# A nanobody against a bacterial HPt domain-containing protein

A lone tryptophan marked the site on the target, a bacterial HPt domain-containing protein. Around it, helices presented a mixture of aliphatic, polar and charged side chains, bordered by a short loop. All structures and effects described here were predicted by computation, and none was tested in the laboratory.

Target sequence: MDFKHLANELGVGEDIFIELVDSWINSTGEDIVTLESVRDASDINKAVDYAHKIKGASFQLGFNEIAEVAKSVEIRARSGSIEGLAAALGELRTKRVEIMEFRKNFPTHA

Starting nanobody: DVQLVESGGGLVQPGGSLRLSCAASESDISTYIMAWYRQGPGEQRELVAVIGRSGSTDYADSVKGRFTISRDNAKNMVYLLMSNLRPEDTAVYYCNRGIFGPWGQGTQVTVSS

This is the structural model for those sequences.
């Protein structure tokens, strides 16, 4: 993971990109908690909406593997299924921790 | 969850100016990075401008020098001042908290002679 490269690809300064990463970490953490509450088809629109949100935010920052996990949840939810949601949430939690570690180790500039 | 309502769009001639407003409710925006996006006909939504919590700003190359993002945390408002508008600026403009949905209806800007 190379935040300098990703910031350049997005066309923003590193300080702004790091604020976007911080926002992604917080928002995705909240969205995972919300998705954990999905139990059945009566909540399927919640699964669609929040998977779509994580997918979009992740693609924008260049977190393509994370975006693909969220995309798989969104596709299945749009077809009426929450099959694989628990496994996907486990994967999203793991990848979020990885992003947090890269963020923690990223040097800050004055 | 936060509710964001965009306004201030309209029809304007090339070279003209518009000021877009984003009114936030249900949540204080002062601790969030805020952004404007746009989506032209048949295009993907793209980042236009971003303003950090401390007021630092950044812009897409296509609008740099012409657009200015600002925030008024006391009023829970974000603005986009657009100057020297061009036909390629025609789009629906969306305000957002960072880069994340959900997306509101946006405000239409049309730059046409």
């Amino acid at each position: 993971m190379d935040f300098k490269h990703l910031a350049n690809e997005l066309g923003v300064g590193e300080d702004i990109f790091i604020e976007l990463v911080d926002s992604w970490i917080n928002s995705t953490g909240e969205d995972i908690v919300t998705l954990e509450s999905v139990r059945d088809a009566s909540d399927i629109n919640k699964a669609v909406d929040y998977a779509h949100k994580i997918k979009g935010a992740s693609f924008q920052l260049g977190f393509n593997e994370i975006a693909e996990v969220a995309k798989s949840v969104e596709i299945r939810a749009r077809s009426g299924s929450i099959e694989g949601l628990a496994a996907a949430l486990g994967e999203l939690r793991t990848k979020r921790v990885e992003i947090m570690e890269f963020r923690k180790n990223f040097p800050t500039h004055a | 969850d936060v509710q964001l309502v965009e306004s201030g769009g309209g029809l304007v001639q090339p070279g003209g100016s518009l000021r877009l407003s984003c009114a936030a409710s249900e949540s204080d925006i002062s601790t969030y990075i805020m952004a404007w996006y746009r989506q032209g006909p048949g295009e993907q939504r793209e980042l236009v401008a971003v303003i950090g919590r401390s007021g630092s700003t950044d812009y897409a190359d296509s609008v740099k020098g012409r657009f200015t993002i600002s925030r008024d945390n006391a009023k829970n408002m974000v603005y986009l001042l657009m100057s020297n508008l061009r036909p390629e600026d025609t789009a629906v403009y969306y305000c957002n908290r960072g880069i994340f949905g959900p997306w509101g209806q946006g405000t239409q800007v049309t730059v046409s002679s």

Residues are numbered sequentially along each chain, not by an antibody scheme. In the starting model, the binder's Phe100 lay against that tryptophan, Trp24, while its Ile99 met target Leu20, Ala57, Gln60 and Leu61. Each round edited the best binder so far, called the parent, and was judged against it.

## Round 1: Ile33Met and Ser56Arg

Ile33 in CDR1 rested against target Ile16, Glu19 and Leu20, while Ser56 in CDR2 grazed Ile16. The pair of edits was predicted to be deleterious, and the binder could no longer be placed reliably. Flexible methionine may have fitted less well than isoleucine, but the arginine could equally have been responsible.

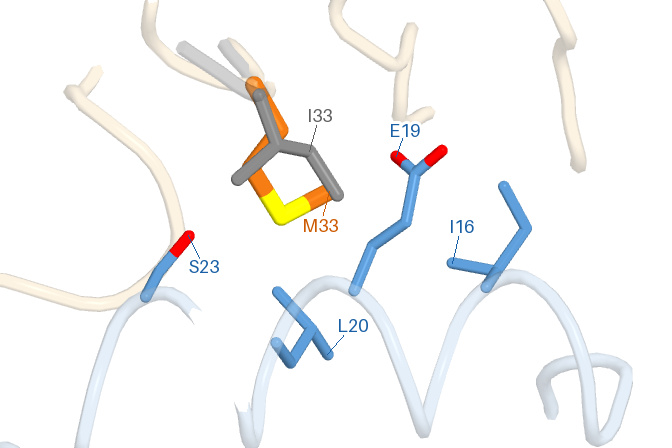
Ile33Met beside target Ile16, Glu19, Leu20 and Ser23, with the old side chain gray, the new one orange and target residues blue. Each close-up shows one of several predicted models, with close polar atoms joined by dashes; the discussion ignores those that don't recur across predictions.

## Round 2: Gly52Ser and Phe100His

Gly52 in CDR2 lightly touched target Ile16 and Glu19, and Phe100 in CDR3 lay against target Ser23, Trp24, Lys53 and Ala57. The variant was computed to be favorable and became the parent. His100 exchanged Ser23 for Ser27, Ser52 stayed peripheral, and binder Asp58 gained contact with Ile16. A smaller, polar ring plausibly suited this partly polar surface, although neither edit was tried alone.

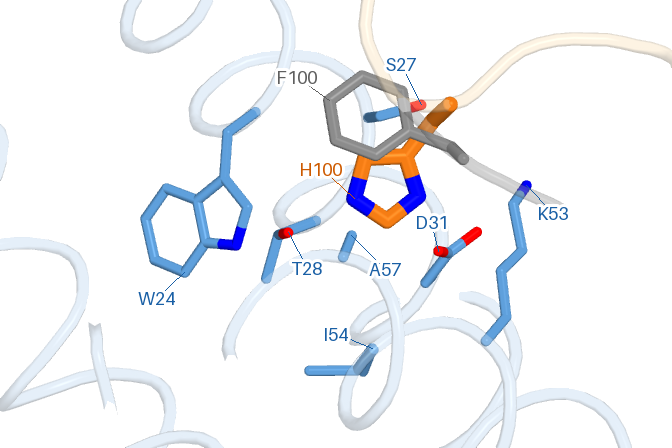
Phe100His with target Trp24, Ser27, Lys53 and Ala57.

## Round 3: Thr57Arg and Pro102Leu

Thr57 in CDR2 brushed target Ile16, whereas Pro102 in CDR3 had no consistent partner. Together the edits were predicted to be deleterious and were dropped. Leu102 reached target Lys53, Arg57 made no lasting contact, and binder His100 lost its packing against target Trp24. Either edit could have caused the setback.

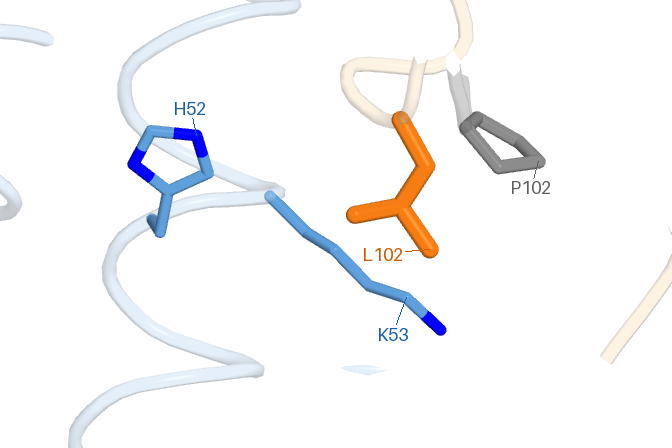
Pro102Leu near target His52 and Lys53, with the old binder laid onto the new pose.

## Round 4: Ile29Leu and Gly101Asp

Ile29 in CDR1 made no stable contact, and Gly101 in CDR3 skimmed target Ser27. This combination was predicted to be beneficial, and both edits were carried forward. Leu29 remained uninvolved, while Asp101 just reached target Lys53, suggesting a possible charge attraction.

The surrounding contacts also shifted. The binder's backbone formed hydrogen bonds from Arg45 to target Gln60 and from Arg97 and Ile99 to target Ser23. Ile99 left target Leu20 and Leu61, and binder Arg53 lost its packing against target Glu19 but kept their salt bridge.

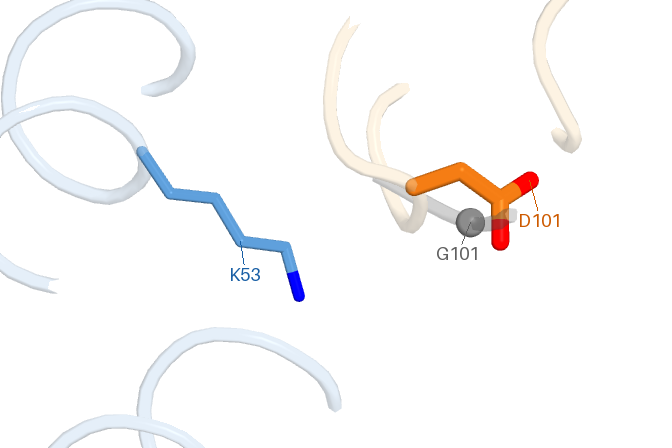
Gly101Asp beside target Lys53.

## Round 5: His100Asn and Asp101Glu

In the new parent, His100 leaned on target Ser27, and its backbone hydrogen-bonded to target Ser23, Ser27 and Lys53. Asp101 grazed that lysine. The edits were computed to be unfavorable. Asn100 bonded to Ser23 and Glu101 lay against Lys53, but binder Arg97 and Ile99 lost their bonds to Ser23. The new polar contacts apparently replaced existing ones without improving on them.

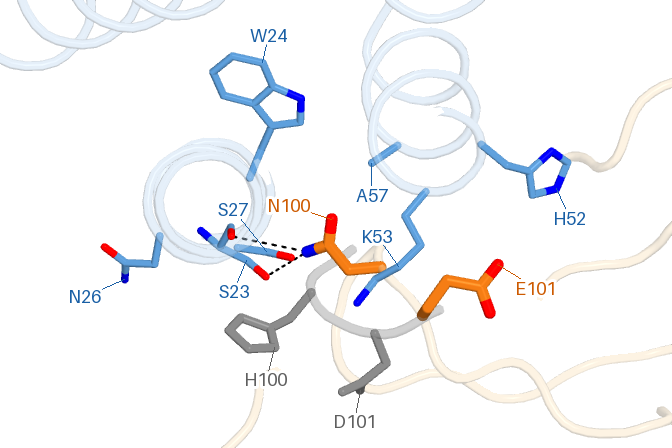
His100Asn and Asp101Glu with target Ser23, Trp24, Ser27 and Lys53.

## Round 6: Pro102Ile

Pro102 by now rested against target Lys53. Its replacement was predicted to be strongly deleterious. Ile102 found no steady partner, and the backbone bonds gained by binder Arg45, Arg97 and Ile99 in round 4 disappeared. A side chain branching next to the backbone may have strained CDR3, but the contacts alone did not explain so large a penalty.

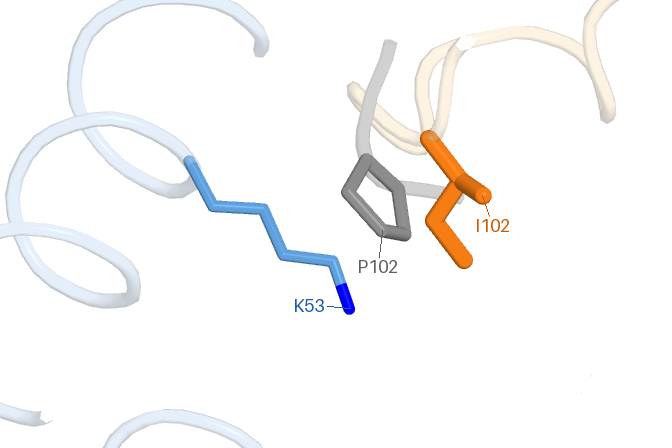
Pro102Ile beside target Lys53.

## Round 7: Arg53Gln and Asp58Asn

In CDR2, Arg53 formed the salt bridge with target Glu19. Asp58 lay against target Val12 and Ile16 and hydrogen-bonded to the backbone of Gly13 in the target's loop. Neutralizing both was computed to be highly unfavorable, leaving no dependable model of the complex. Glutamine cannot form an ion pair, and asparagine accepts hydrogen bonds less strongly than aspartate, so either loss could have mattered.

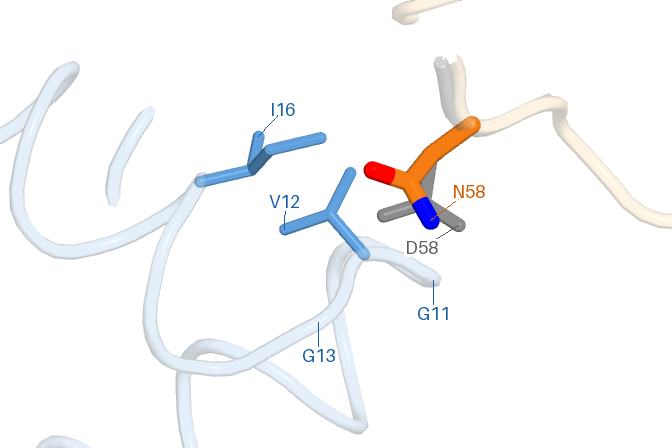
Asp58Asn near target Val12, Gly13 and Ile16, with the variant laid onto the parent's pose.

## Round 8: Ser52Gly and Asp58Ser

Ser52 made only glancing contact with target Ile16 and Glu19, while Asp58 held the target loop at Val12 and Gly13. Shortening both side chains was predicted to be strongly deleterious. No clear binding arrangement emerged. Serine was perhaps too short to reach the loop's backbone, though the return to glycine may have contributed.

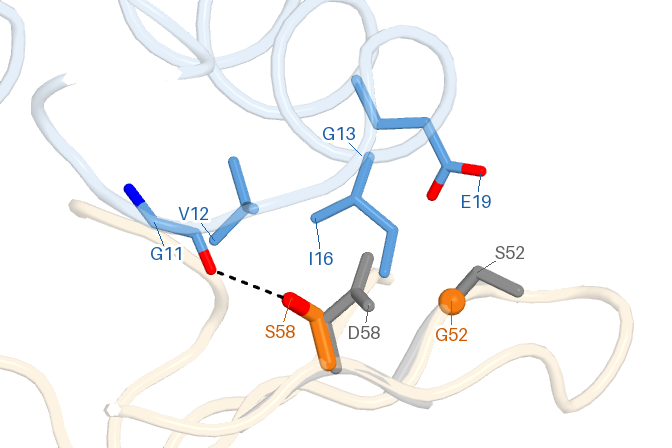
Asp58Ser and Ser52Gly with target Val12, Gly13, Ile16 and Glu19.

## Round 9: Asp58Thr

Here Asp58, the partner of target Val12, Gly13 and Ile16, was changed alone. The edit was computed to be highly unfavorable, and the binder's placement became uncertain. This isolated the importance of the position. A backbone amide at the edge of a helix is a good partner for a carboxylate, and threonine's short, neutral side chain probably could not substitute.

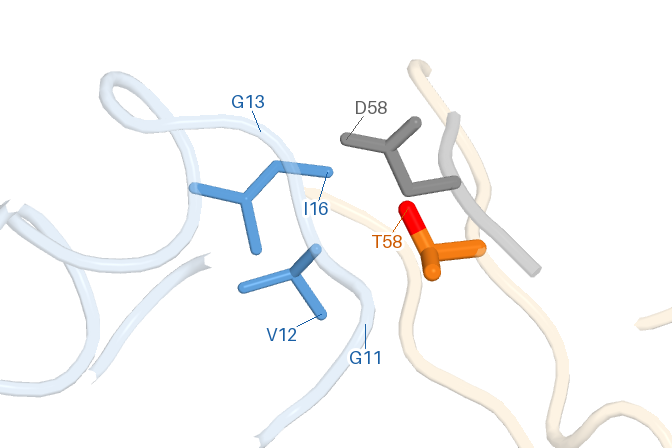
Asp58Thr with target Gly11, Val12, Gly13 and Ile16.

## Round 10: Val50Ile

Val50 in CDR2 sat against target Ile16. Adding one carbon was predicted to be deleterious. Ile50 reached target Leu20 as well, and binder Ile99 regained target Leu61, but binder Arg45, Arg97 and Ile99 lost their backbone bonds. The extra bulk may have displaced an already snug interface.

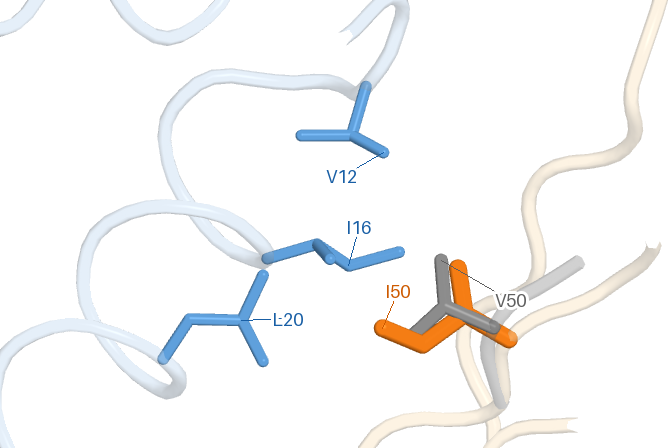
Val50Ile with target Val12, Ile16 and Leu20.

## Round 11: Ser56Gly and Arg97Lys

Ser56 grazed target Ile16, and Arg97 in CDR3 bonded through its backbone to target Ser23. These edits were computed to be highly unfavorable. Gly56 still brushed Ile16, but Lys97 only skimmed Ser23, to which binder Ile99 and His100 also lost their backbone bonds. Arginine may have supported the shape of CDR3, or glycine may have loosened CDR2.

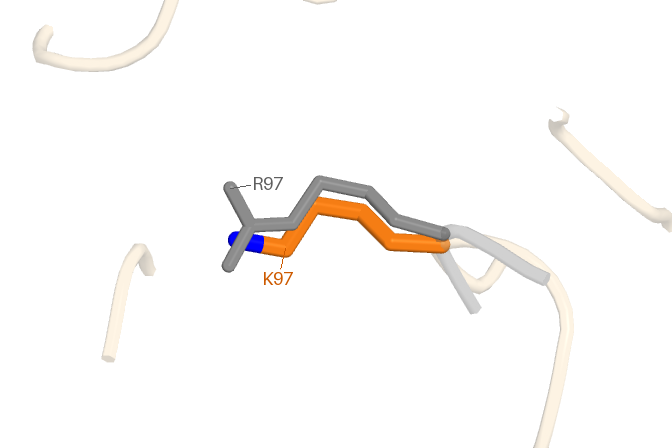
Arg97Lys, with no target residue close enough to be drawn.

## Round 12: Asp58Tyr and Pro102Glu

Asp58 engaged target Val12, Gly13 and Ile16, and Pro102 touched target Lys53. The double edit was predicted to be strongly deleterious, with no trustworthy placement of the binder. Exchanging the small carboxylate for a bulky ring was a likely cause, given round 9, while the glutamate's share remained unknown.

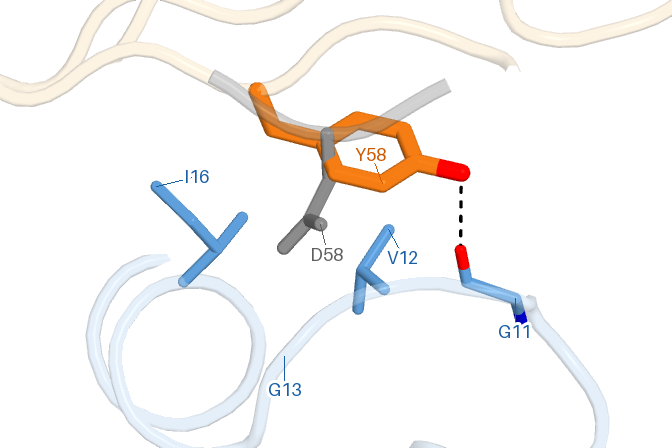
Asp58Tyr with target Gly11, Val12, Gly13 and Ile16.

## Round 13: Asp58Pro and Ile99Thr

Asp58 bonded to target Gly13, while Ile99 in CDR3 nestled among target Ser23, Trp24, Ala57 and Gln60. The result was computed to be highly unfavorable. The binder adopted a different pose, with Pro58 against target Ile16 and Thr99 bonded to the backbone of target Glu9. Removing a polar anchor and a hydrophobic one together probably left too little to hold the original orientation.

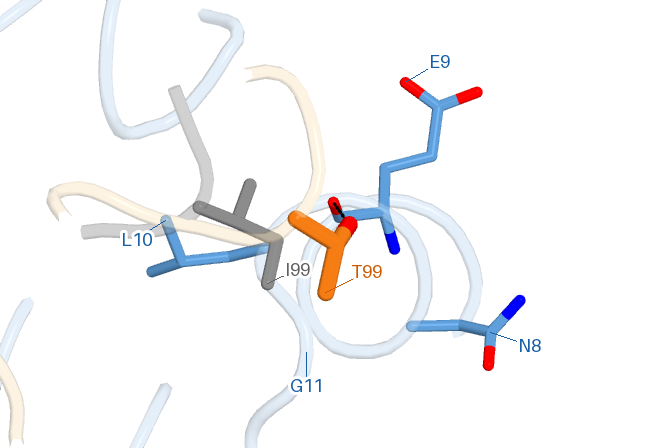
Ile99Thr near target Asn8, Glu9, Leu10 and Gly11, with the old binder laid onto the new pose.

## Round 14: Ser52Tyr and His100Ser

Ser52 lay at the fringe of target Ile16 and Glu19, and His100 engaged target Ser23, Ser27 and Lys53. The edits were predicted to be strongly deleterious, and no well-defined complex resulted. Tyrosine might have crowded the target helix, while serine gave up the contact surface of a ring. The two effects could not be separated.

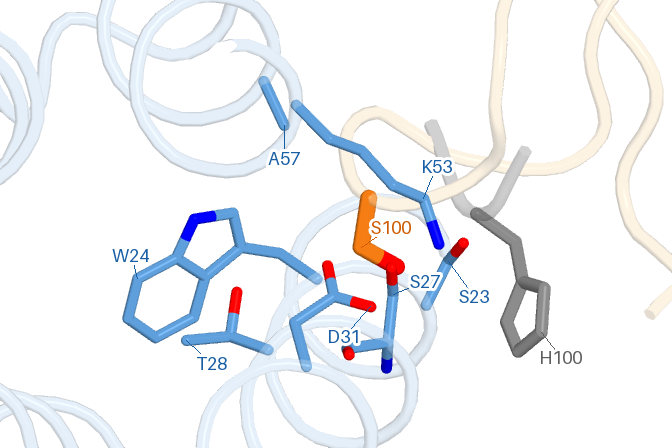
His100Ser near target Ser23, Trp24, Ser27 and Lys53, with the variant laid onto the parent's pose.

## Round 15: Ile99Val and His100Tyr

Ile99 contacted target Ser23, Trp24, Ala57 and Gln60, with His100 alongside on target Ser27. This pair was computed to be unfavorable. Val99 kept most of that packing and added target Leu61, and Tyr100 lay against Ser23 and Ser27, but neither retained its backbone hydrogen bonds. Redistributing bulk between the two positions may have misaligned the loop.

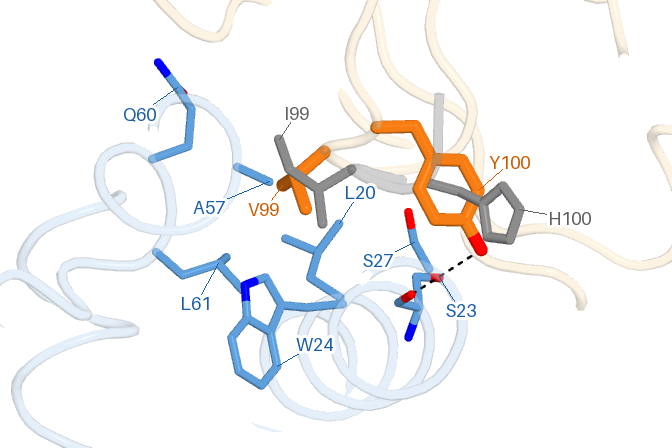
Ile99Val and His100Tyr with target Ser23, Trp24, Ser27, Ala57, Gln60 and Leu61.

## Round 16: Arg53Tyr and Ile99Phe

Arg53 paired with target Glu19, and Ile99 occupied the surface between target Trp24 and Gln60. Two aromatic replacements were predicted to be strongly deleterious. The binder found no convincing position, possibly because the salt bridge was gone, because phenylalanine was too large, or both.

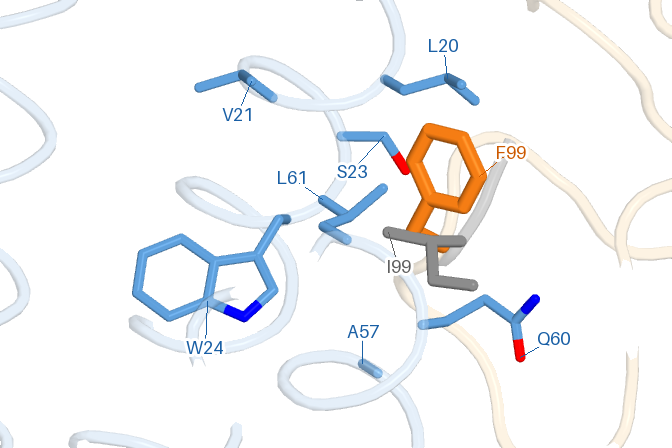
Ile99Phe near target Leu20, Trp24, Ala57, Gln60 and Leu61, with the variant laid onto the parent's pose.

## Round 17: Pro102Leu

The parent was still that of round 4, with Pro102 against target Lys53. The edit was predicted to be strongly beneficial and was kept. Leu102 itself had no steady target contact. However, binder Ile99 regained target Leu20 and Leu61, and binder Arg53 again lay against target Glu19. Backbone bonds from binder Arg45 to target Gln60, and from binder Arg97 and His100 to target Ser23, were lost and so were evidently dispensable.

The benefit was probably indirect, with leucine allowing a loop shape that cyclic proline and β-branched isoleucine did not. The same edit had been part of a setback in round 3, but there it came with Thr57Arg and without Leu29 and Asp101.

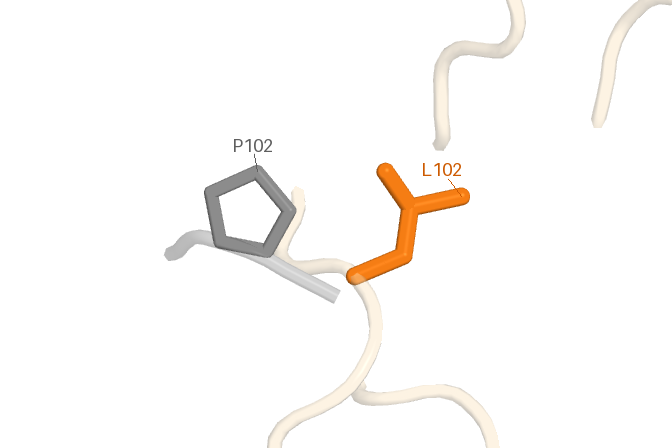
Pro102Leu, with the old binder laid onto the new pose and no target residue close enough to be drawn.

## Round 18: Val50Glu

Val50 still rested on target Ile16. Glutamate there was computed to be highly unfavorable, and the complex could not be modelled with confidence. Burying a charge against an aliphatic patch likely cost hydration without supplying a partner.

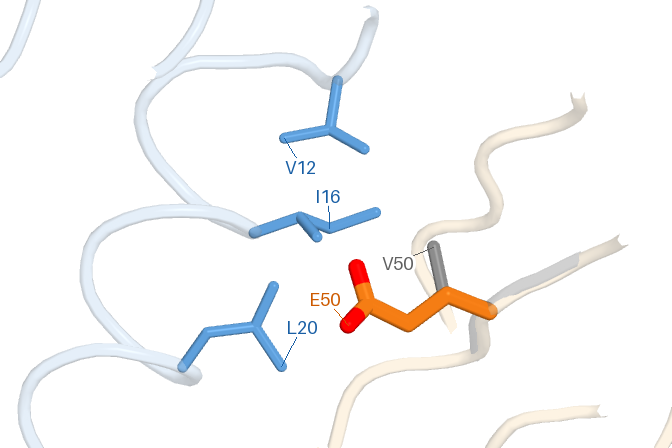
Val50Glu near target Val12, Ile16 and Leu20, with the variant laid onto the parent's pose.

## The design carrying Ile29Leu, Gly52Ser, Phe100His, Gly101Asp and Pro102Leu

The best design came from round 17. Its five edits together were predicted to be strongly beneficial relative to the start, and its interface was modelled with confidence.

Final nanobody: DVQLVESGGGLVQPGGSLRLSCAASESDLSTYIMAWYRQGPGEQRELVAVISRSGSTDYADSVKGRFTISRDNAKNMVYLLMSNLRPEDTAVYYCNRGIHDLWGQGTQVTVSS

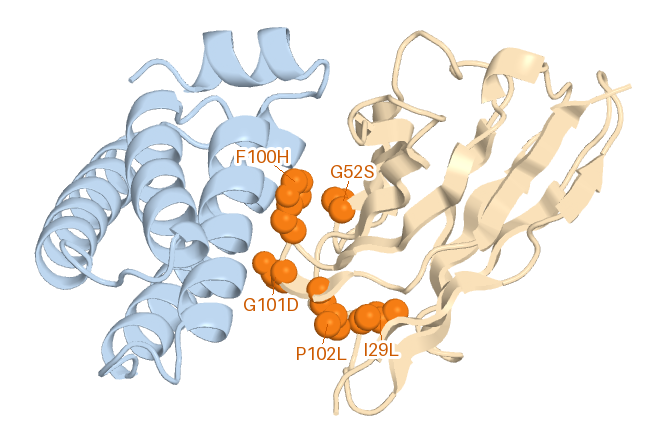
The whole final complex, with the target pale blue, the binder pale orange and side chains that differ from the start as orange spheres.

## What the target wanted from a binder

In CDR2, the predictions favored Asp58 against target Val12, Gly13 and Ile16. Every variant lacking it fared far worse, although only threonine was tried alone. They also favored small, nonpolar Val50 on target Ile16 and retained Arg53 opposite target Glu19. Binder Ile33 covered target Glu19 and Leu20, while framework Leu47 and Tyr37 met target Leu10 and Gln60, respectively.

In CDR3, the favored arrangement placed aliphatic Ile99 among target Leu20, Ser23, Trp24, Ala57, Gln60 and Leu61. Polar His100 hydrogen-bonded to target Gln60 and the backbone of Gly56 and Ala57, and Asp101 bonded to target Ser27 and, through its own backbone, Lys53. These preferences rested on paired edits, whereas the benefit of Leu102 was isolated.

The predictions argued against replacing Asp58, adding bulk or charge at position 50, or putting isoleucine at 102. Less directly, they discouraged changing Arg53, Arg97, Ile99 or His100.